Student: The target is an HNH nuclease domain-containing protein from Bacillaceae: MKNFISNRTIEYNDNRIGRFIAQYGKCAITGFELGKYDWYCHHKIPYHLSKDDSYSNLIILHETIHRLVHLKDIEKISITIESLKLSKKQIQKVNELRKLCRNDLIID

The starting minibinder is: DELYELSKEEFEEIYRIIDQMLRRHLRVIRRKGLGKDAERLFAKEMVTILLELFPGTKEYKEFRDWMERKVEDYFKDED

Co-folded model of the target and the binder:
Amino acid sequence: MKNFISNRTIEYNDNRIGRFIAQYGKCAITGFELGKYDWYCHHKIPYHLSKDDSYSNLIILHETIHRLVHLKDIEKISITIESLKLSKKQIQKVNELRKLCRNDLIID
Amino acid sequence: DELYELSKEEFEEIYRIIDQMLRRHLRVIRRKGLGKDAERLFAKEMVTILLELFPGTKEYKEFRDWMERKVEDYFKDED
Repeated sequence: MKNFISNRTIEYNDNRIGRFIAQYGKCAITGFELGKYDWYCHHKIPYHLSKDDSYSNLIILHETIHRLVHLKDIEKISITIESLKLSKKQIQKVNELRKLCRNDLIID
Repeated sequence: DELYELSKEEFEEIYRIIDQMLRRHLRVIRRKGLGKDAERLFAKEMVTILLELFPGTKEYKEFRDWMERKVEDYFKDED
């Protein structure tokens, strides 16, 4: 099994399937339905800090929201928010994720 | 791009792991009560996710066909 599948890989994939189902196959921030290639399973506290693949540390995001959690360029952040028409509440939720990643908060 | 040659023991362990995951997640999907079509859609997405565990295996088609059959068998008793 180590040549093909590790215990970490098993736990991670089991938990991300569970999270995808728990979120009804939708982005946690926008509620957008997720297609095969549009989503990421995001670690709330980054893996390199936490080593935590547990269910509670994972959240399913549309790729544009996943990028927004990590974006640093203020102009690109503003364009993304406007393009997605994010509400103040949705931006607050993105900021909760950014804070856990130690990224600057979005100020709108 | 690379295909793996799996031993018999690796096959059996993979099938055991996938079978346990499929059964557990299908049970959760059913409990959500979303209706037959939605449950099948989520099950199909789950198969897609589980196939990422085994990229490039020589037996990729066999895994996919097996998983799709397990999902179909699971839903046969709904009608």

Tutor: All the structures and outcomes here are model-based predictions, untested by experiment.

Student: How do E10T and E13D change binding?

Tutor: They are predicted to erode it. In helix 1 of the starting binder, Glu13 rests against target Met1, while Glu10 grazes Met1 and Asn3. Shorter side chains may not reach, but the variant cannot be placed reliably enough to tell.

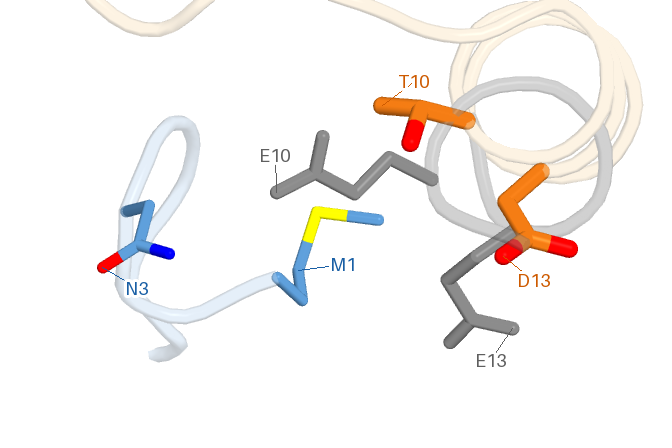
E10T and E13D laid onto the reference pose near target Met1 and Asn3, with old side chains gray, new ones orange and target residues blue. Each close-up shows one of several predicted models, with close polar atoms joined by dashes; the text follows the consensus of the predictions, so the two can differ.

Student: M21I with E45H: keep or toss?

Tutor: Keep; predicted binding improves, making this the reference. In helix 2, His45 preserves the glutamate's contact with target Phe20 and adds hydrogen bonds to the backbone of target Leu34 and Gly35. Binder Ile21 only brushes target Asp14, where methionine sat snugly. The new bonds plausibly explain the gain, though neither substitution appears alone.

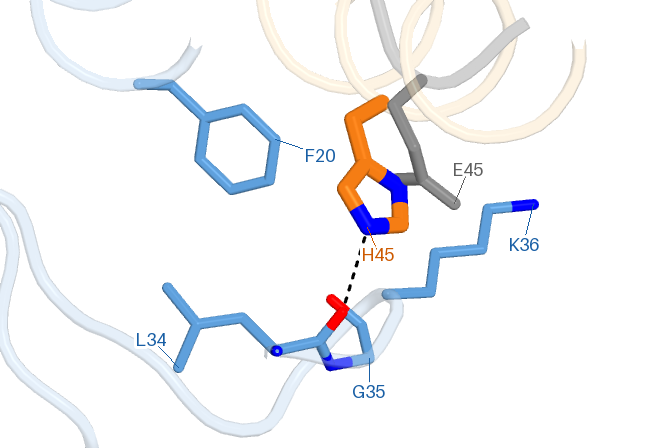
E45H with target Phe20, Leu34, Gly35 and Lys36.

Student: Is this binder improved by L34F and E52D?

Tutor: It appears not; predicted binding falls sharply, with no dependable pose. The binder's loop residue Leu34 lies against target Tyr24, and Glu52 forms a salt bridge with target Arg16. Phenylalanine might crowd the tyrosine, or aspartate fall short of the arginine.

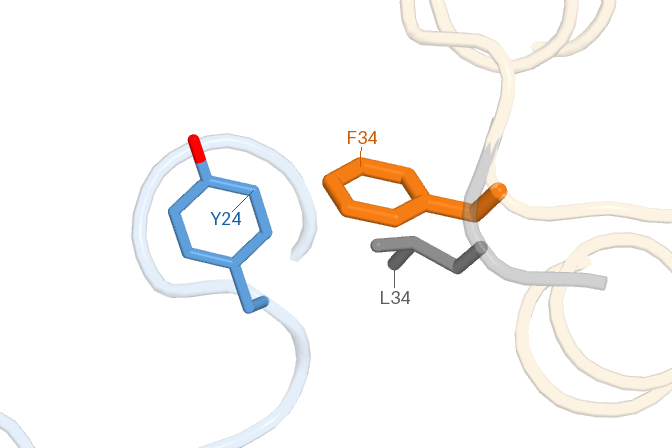
L34F beside target Tyr24.

Student: Could L6V, I14L, I21N and F42M boost affinity?

Tutor: No, they are expected to reduce it, and the binder's placement becomes uncertain. In the reference, Leu6 and Ile14 cover target Phe4, Ile14 also meets Ile5, and Phe42 lies against target Tyr24 and Gly25. Reshaping these nonpolar contacts could hurt, as could a polar Asn21 near target Ile10 and Ile17.

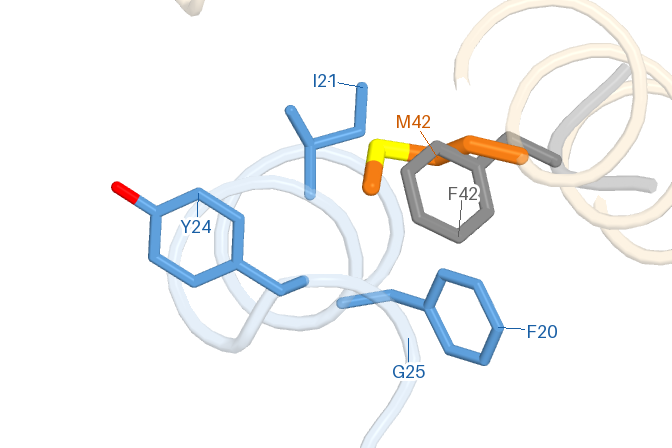
F42M with target Phe20, Ile21, Tyr24 and Gly25.

Student: What do K32F and H45W do to binding?

Tutor: They erode it severely in the prediction, leaving no trustworthy pose. Binder Lys32 lies along target Ile21 and Tyr24, while His45 bonds to the target's backbone. Rigid, bulky rings may not fit where a flexible chain and a small polar ring do.

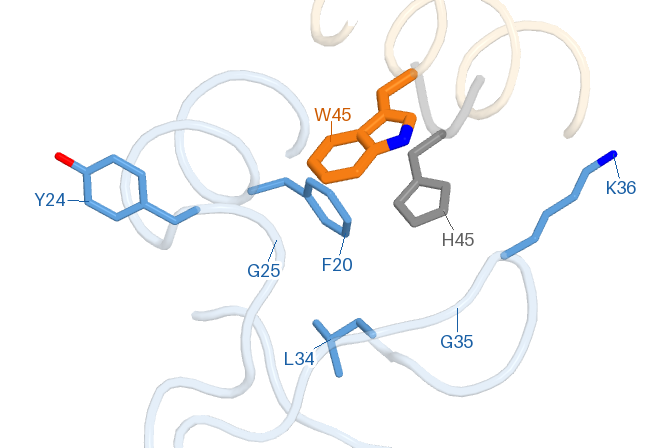
H45W with target Phe20, Tyr24, Leu34, Gly35 and Lys36.

Student: A38K plus L53I: keep or toss?

Tutor: Keep; computed binding improves, so the reference takes both. Ala38 in helix 2 has no lasting contact, but lysine reaches target Glu33 for a salt bridge. Ile53 meets target Ile5, Thr9 and Asn13, just as leucine does. The charge pair is the likelier contributor, though it is not isolated.

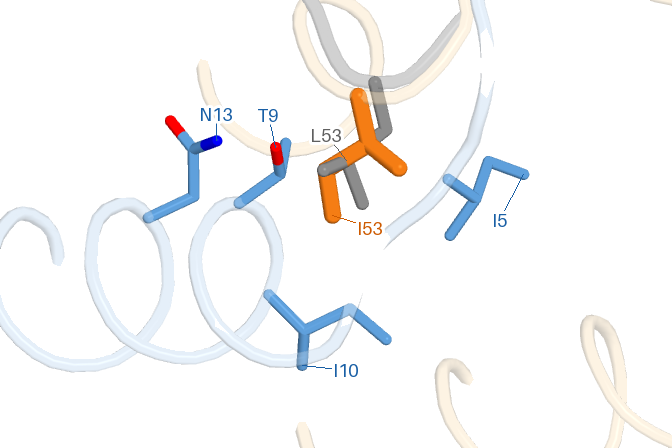
L53I with target Ile5, Thr9, Ile10 and Asn13.

Student: Do L6M and F42I improve the binder?

Tutor: The model suggests so, and both carry forward. Met6 skims target Ile5, where leucine by now has no stable contact. Ile42 gives up target Gly25 but retains Phe20 and Tyr24, and binder Lys38 gains a hydrogen bond to the Tyr24 backbone. Perhaps the smaller side chain lets the lysine settle closer.

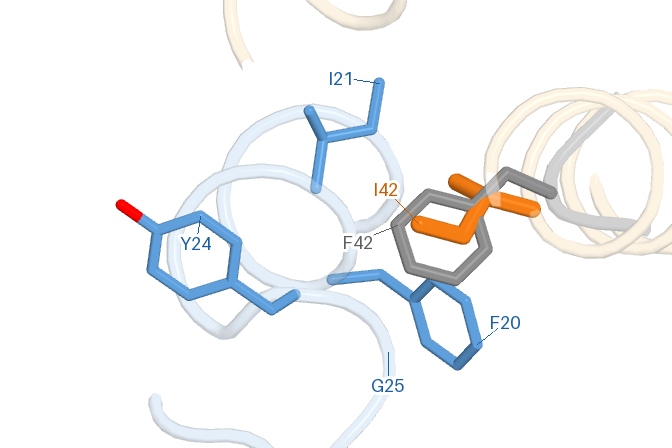
F42I with target Phe20, Ile21, Tyr24 and Gly25.

Student: Could H25N and T48D strengthen binding?

Tutor: No, it is predicted to stay about level, so the reference stands. Asn25 in helix 1 loses histidine's hydrogen bonds to target Asp14 but still contacts target Ile17 and Ile21. Asp48 sits against target Lys36, like threonine. Those hydrogen bonds seem dispensable, unless the aspartate compensates.

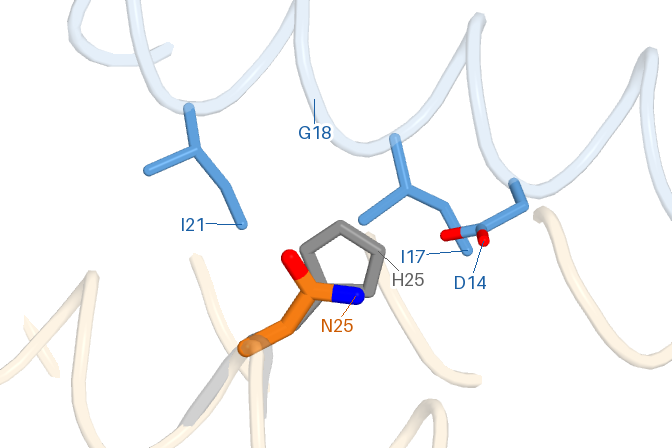
H25N with target Asp14, Ile17, Gly18 and Ile21.

Student: How do H25R, V28M, L34M and F54V affect binding?

Tutor: They boost predicted binding, giving a new reference. Arg25 keeps the hydrogen bond to target Asp14's backbone and forms a salt bridge with its side chain. Met28 spreads over target Gly18, Ile21 and Ala22, whereas valine only grazes Ile21. Met34 stays on target Tyr24, and Val54 loosens the contact with target Ile5. Charge pairing and broader coverage could both help.

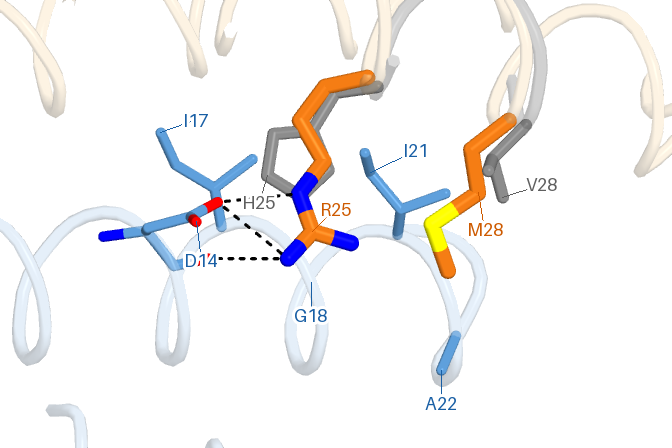
H25R and V28M with target Asp14, Ile17, Gly18, Ile21 and Ala22.

Student: I21V, K38E, I49V and L50E: keep or toss?

Tutor: Toss; modelled binding worsens greatly, with no reliable placement. Glu38 would replace the salt bridge to target Glu33 with repulsion, and Glu50 would put a charge where leucine covers target Ile17. The valines trim side chains facing target Asp14 and the patch around Arg16, Ile17 and Trp39. Any of these might contribute.

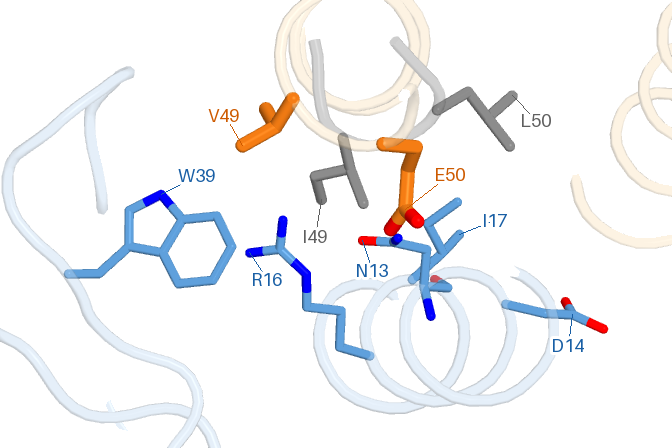
I49V and L50E laid onto the reference pose near target Asn13, Asp14, Arg16, Ile17 and Trp39.

Student: Is the binder improved by T48D, P55K, D73E and D79Q?

Tutor: It appears so in the prediction, and this becomes the reference. Asp48, like threonine, just brushes target Lys36, Lys55 newly skims target Phe4, and positions 73 and 79 make no lasting contact. Binder Ile49 gains target Phe20, while Met6 and Ile53 lose some packing. These shifts do not clearly explain the gain.

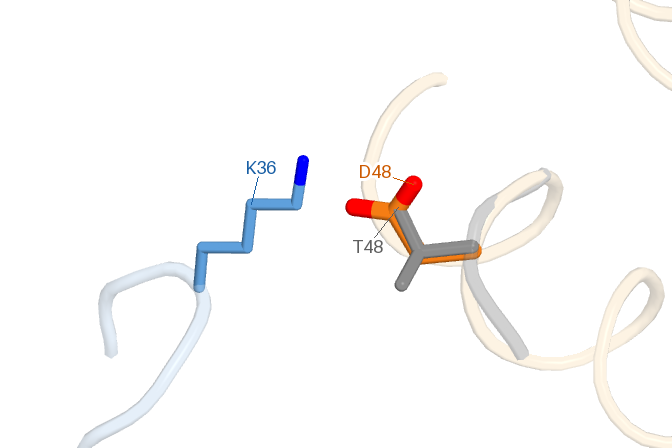
T48D beside target Lys36.

Student: Could Y4I, I17L, I29A and I42T raise affinity?

Tutor: No, a large drop is expected. Binder Ile4 still meets target Phe4, and Ala29 still meets target Ile21, but both are smaller. Leu17 slackens the contact with target Ile10, and polar Thr42 keeps target Phe20 while losing Tyr24. Thinner nonpolar coverage is a reasonable explanation.

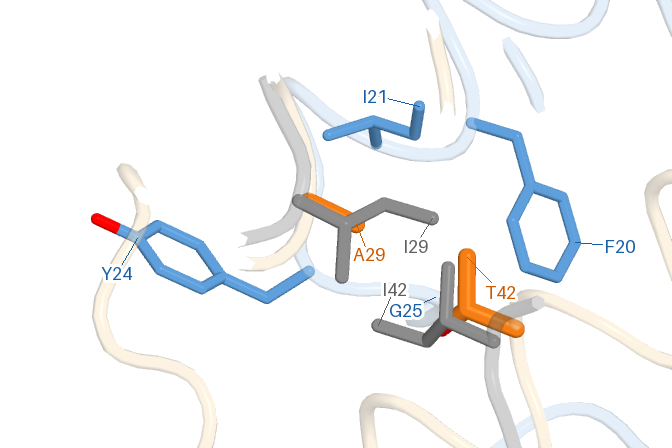
I42T and I29A with target Phe20, Ile21, Tyr24 and Gly25.

Student: What effect do M28K and I53R have?

Tutor: They greatly erode predicted binding. Lys28 keeps target Ile21 but loses Gly18 and Ala22. Arg53 leaves target Ile10 and Asn13 for Phe4, Ile5 and Thr9, hydrogen bonding to Phe4's backbone. Placing charges on largely nonpolar surfaces probably costs more than that bond returns.

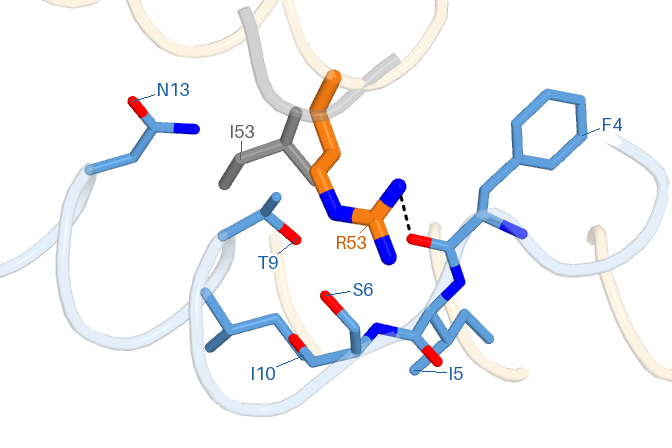
I53R with target Phe4, Ile5, Thr9, Ile10 and Asn13.

Student: D48Y with I49N: keep or toss?

Tutor: Toss; computed binding worsens. Tyr48 makes fuller contact with target Lys36. Asn49 hydrogen bonds to target Arg16 and retains Trp39, but loses isoleucine's contacts with Asn13, Ile17 and Phe20. Binder His45 also loses its bond to target Leu34. The polar gain seems a poor trade for the nonpolar packing.

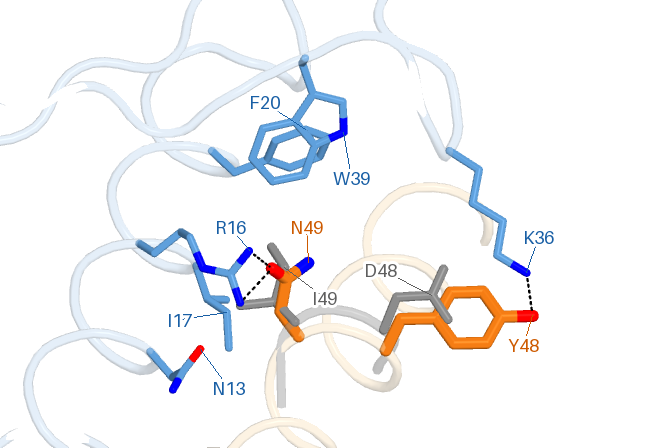
I49N and D48Y with target Asn13, Arg16, Ile17, Phe20, Lys36 and Trp39.

Student: Do R25M and K38M make a better binder?

Tutor: Apparently not; predicted binding falls steeply. The methionines still touch target Asp14 and Glu33, but the salt bridges and backbone hydrogen bonds disappear. Binder Met28 also slips off target Gly18 and Ala22. Covering acidic groups with nonpolar side chains may be costly, although the two substitutions cannot be separated.

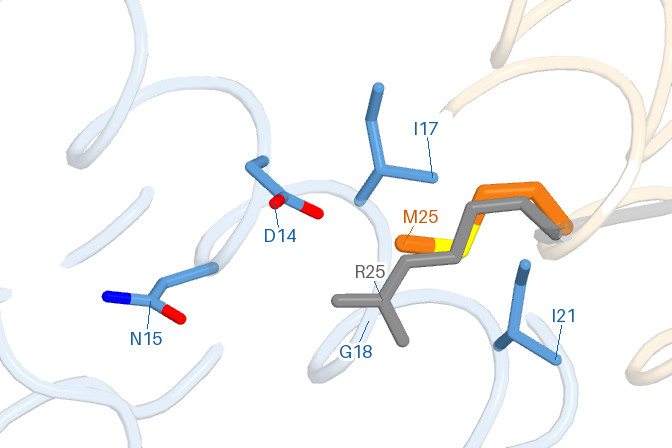
R25M with target Asp14, Asn15, Ile17, Gly18 and Ile21.

Student: Could D19L, R25N, M28Y and G56Q boost affinity?

Tutor: No, it is expected to stay roughly level, so the reference remains. Asn25 gives up arginine's bonds to target Asp14 but keeps target Ile17 and Ile21. Tyr28 covers the same patch as methionine. Leu19 makes no lasting contact, and Gln56, like glycine, grazes target Phe4. The salt bridge at position 25 thus seems optional here.

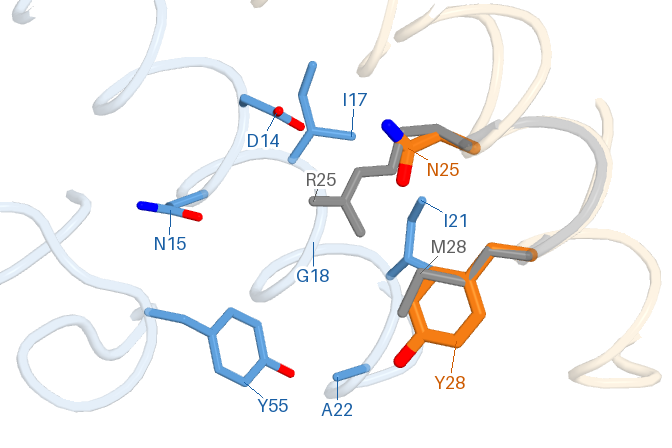
R25N and M28Y with target Asp14, Ile17, Gly18, Ile21 and Ala22.

Student: Which design is best overall?

Tutor: The one completed by T48D, P55K, D73E and D79Q, which is predicted to bind far better than the start: DELYEMSKEEFEEIYRIIDQILRRRLRMIRRKGMGKDKERLIAKHMVDILLEIVKGTKEYKEFRDWMERKVEEYFKDEQ

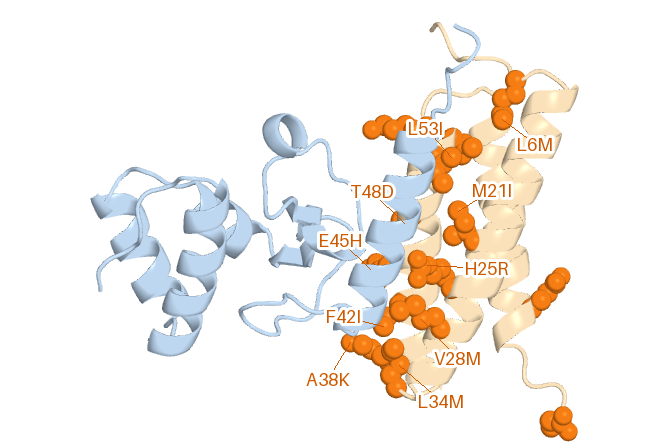
The whole final complex, with the target pale blue, the binder pale orange and side chains that differ from the start as orange spheres.

Student: What does this target want from a binder?

Tutor: The predictions favor nonpolar coverage of its helical face, from Ile10 through Ile17, Phe20 and Ile21 to neighboring Tyr24. On the binder, that means isoleucines at 17, 29, 42, 49 and 53, leucine at 50, and methionine or tyrosine at 28, with Tyr4 and Ile14 covering target Phe4 and Ile5.

Around that core, they favor binder His45 against the target's loop backbone, Lys38 paired with target Glu33, and Arg24 and a polar residue at 25 near target Asp14.

They disfavor charged or polar replacements in the core, shrinking its side chains, bulky rings at binder positions 32, 34 and 45, and losing the positive charge at 38. Since substitutions always come in groups here, each single-position preference remains an inference.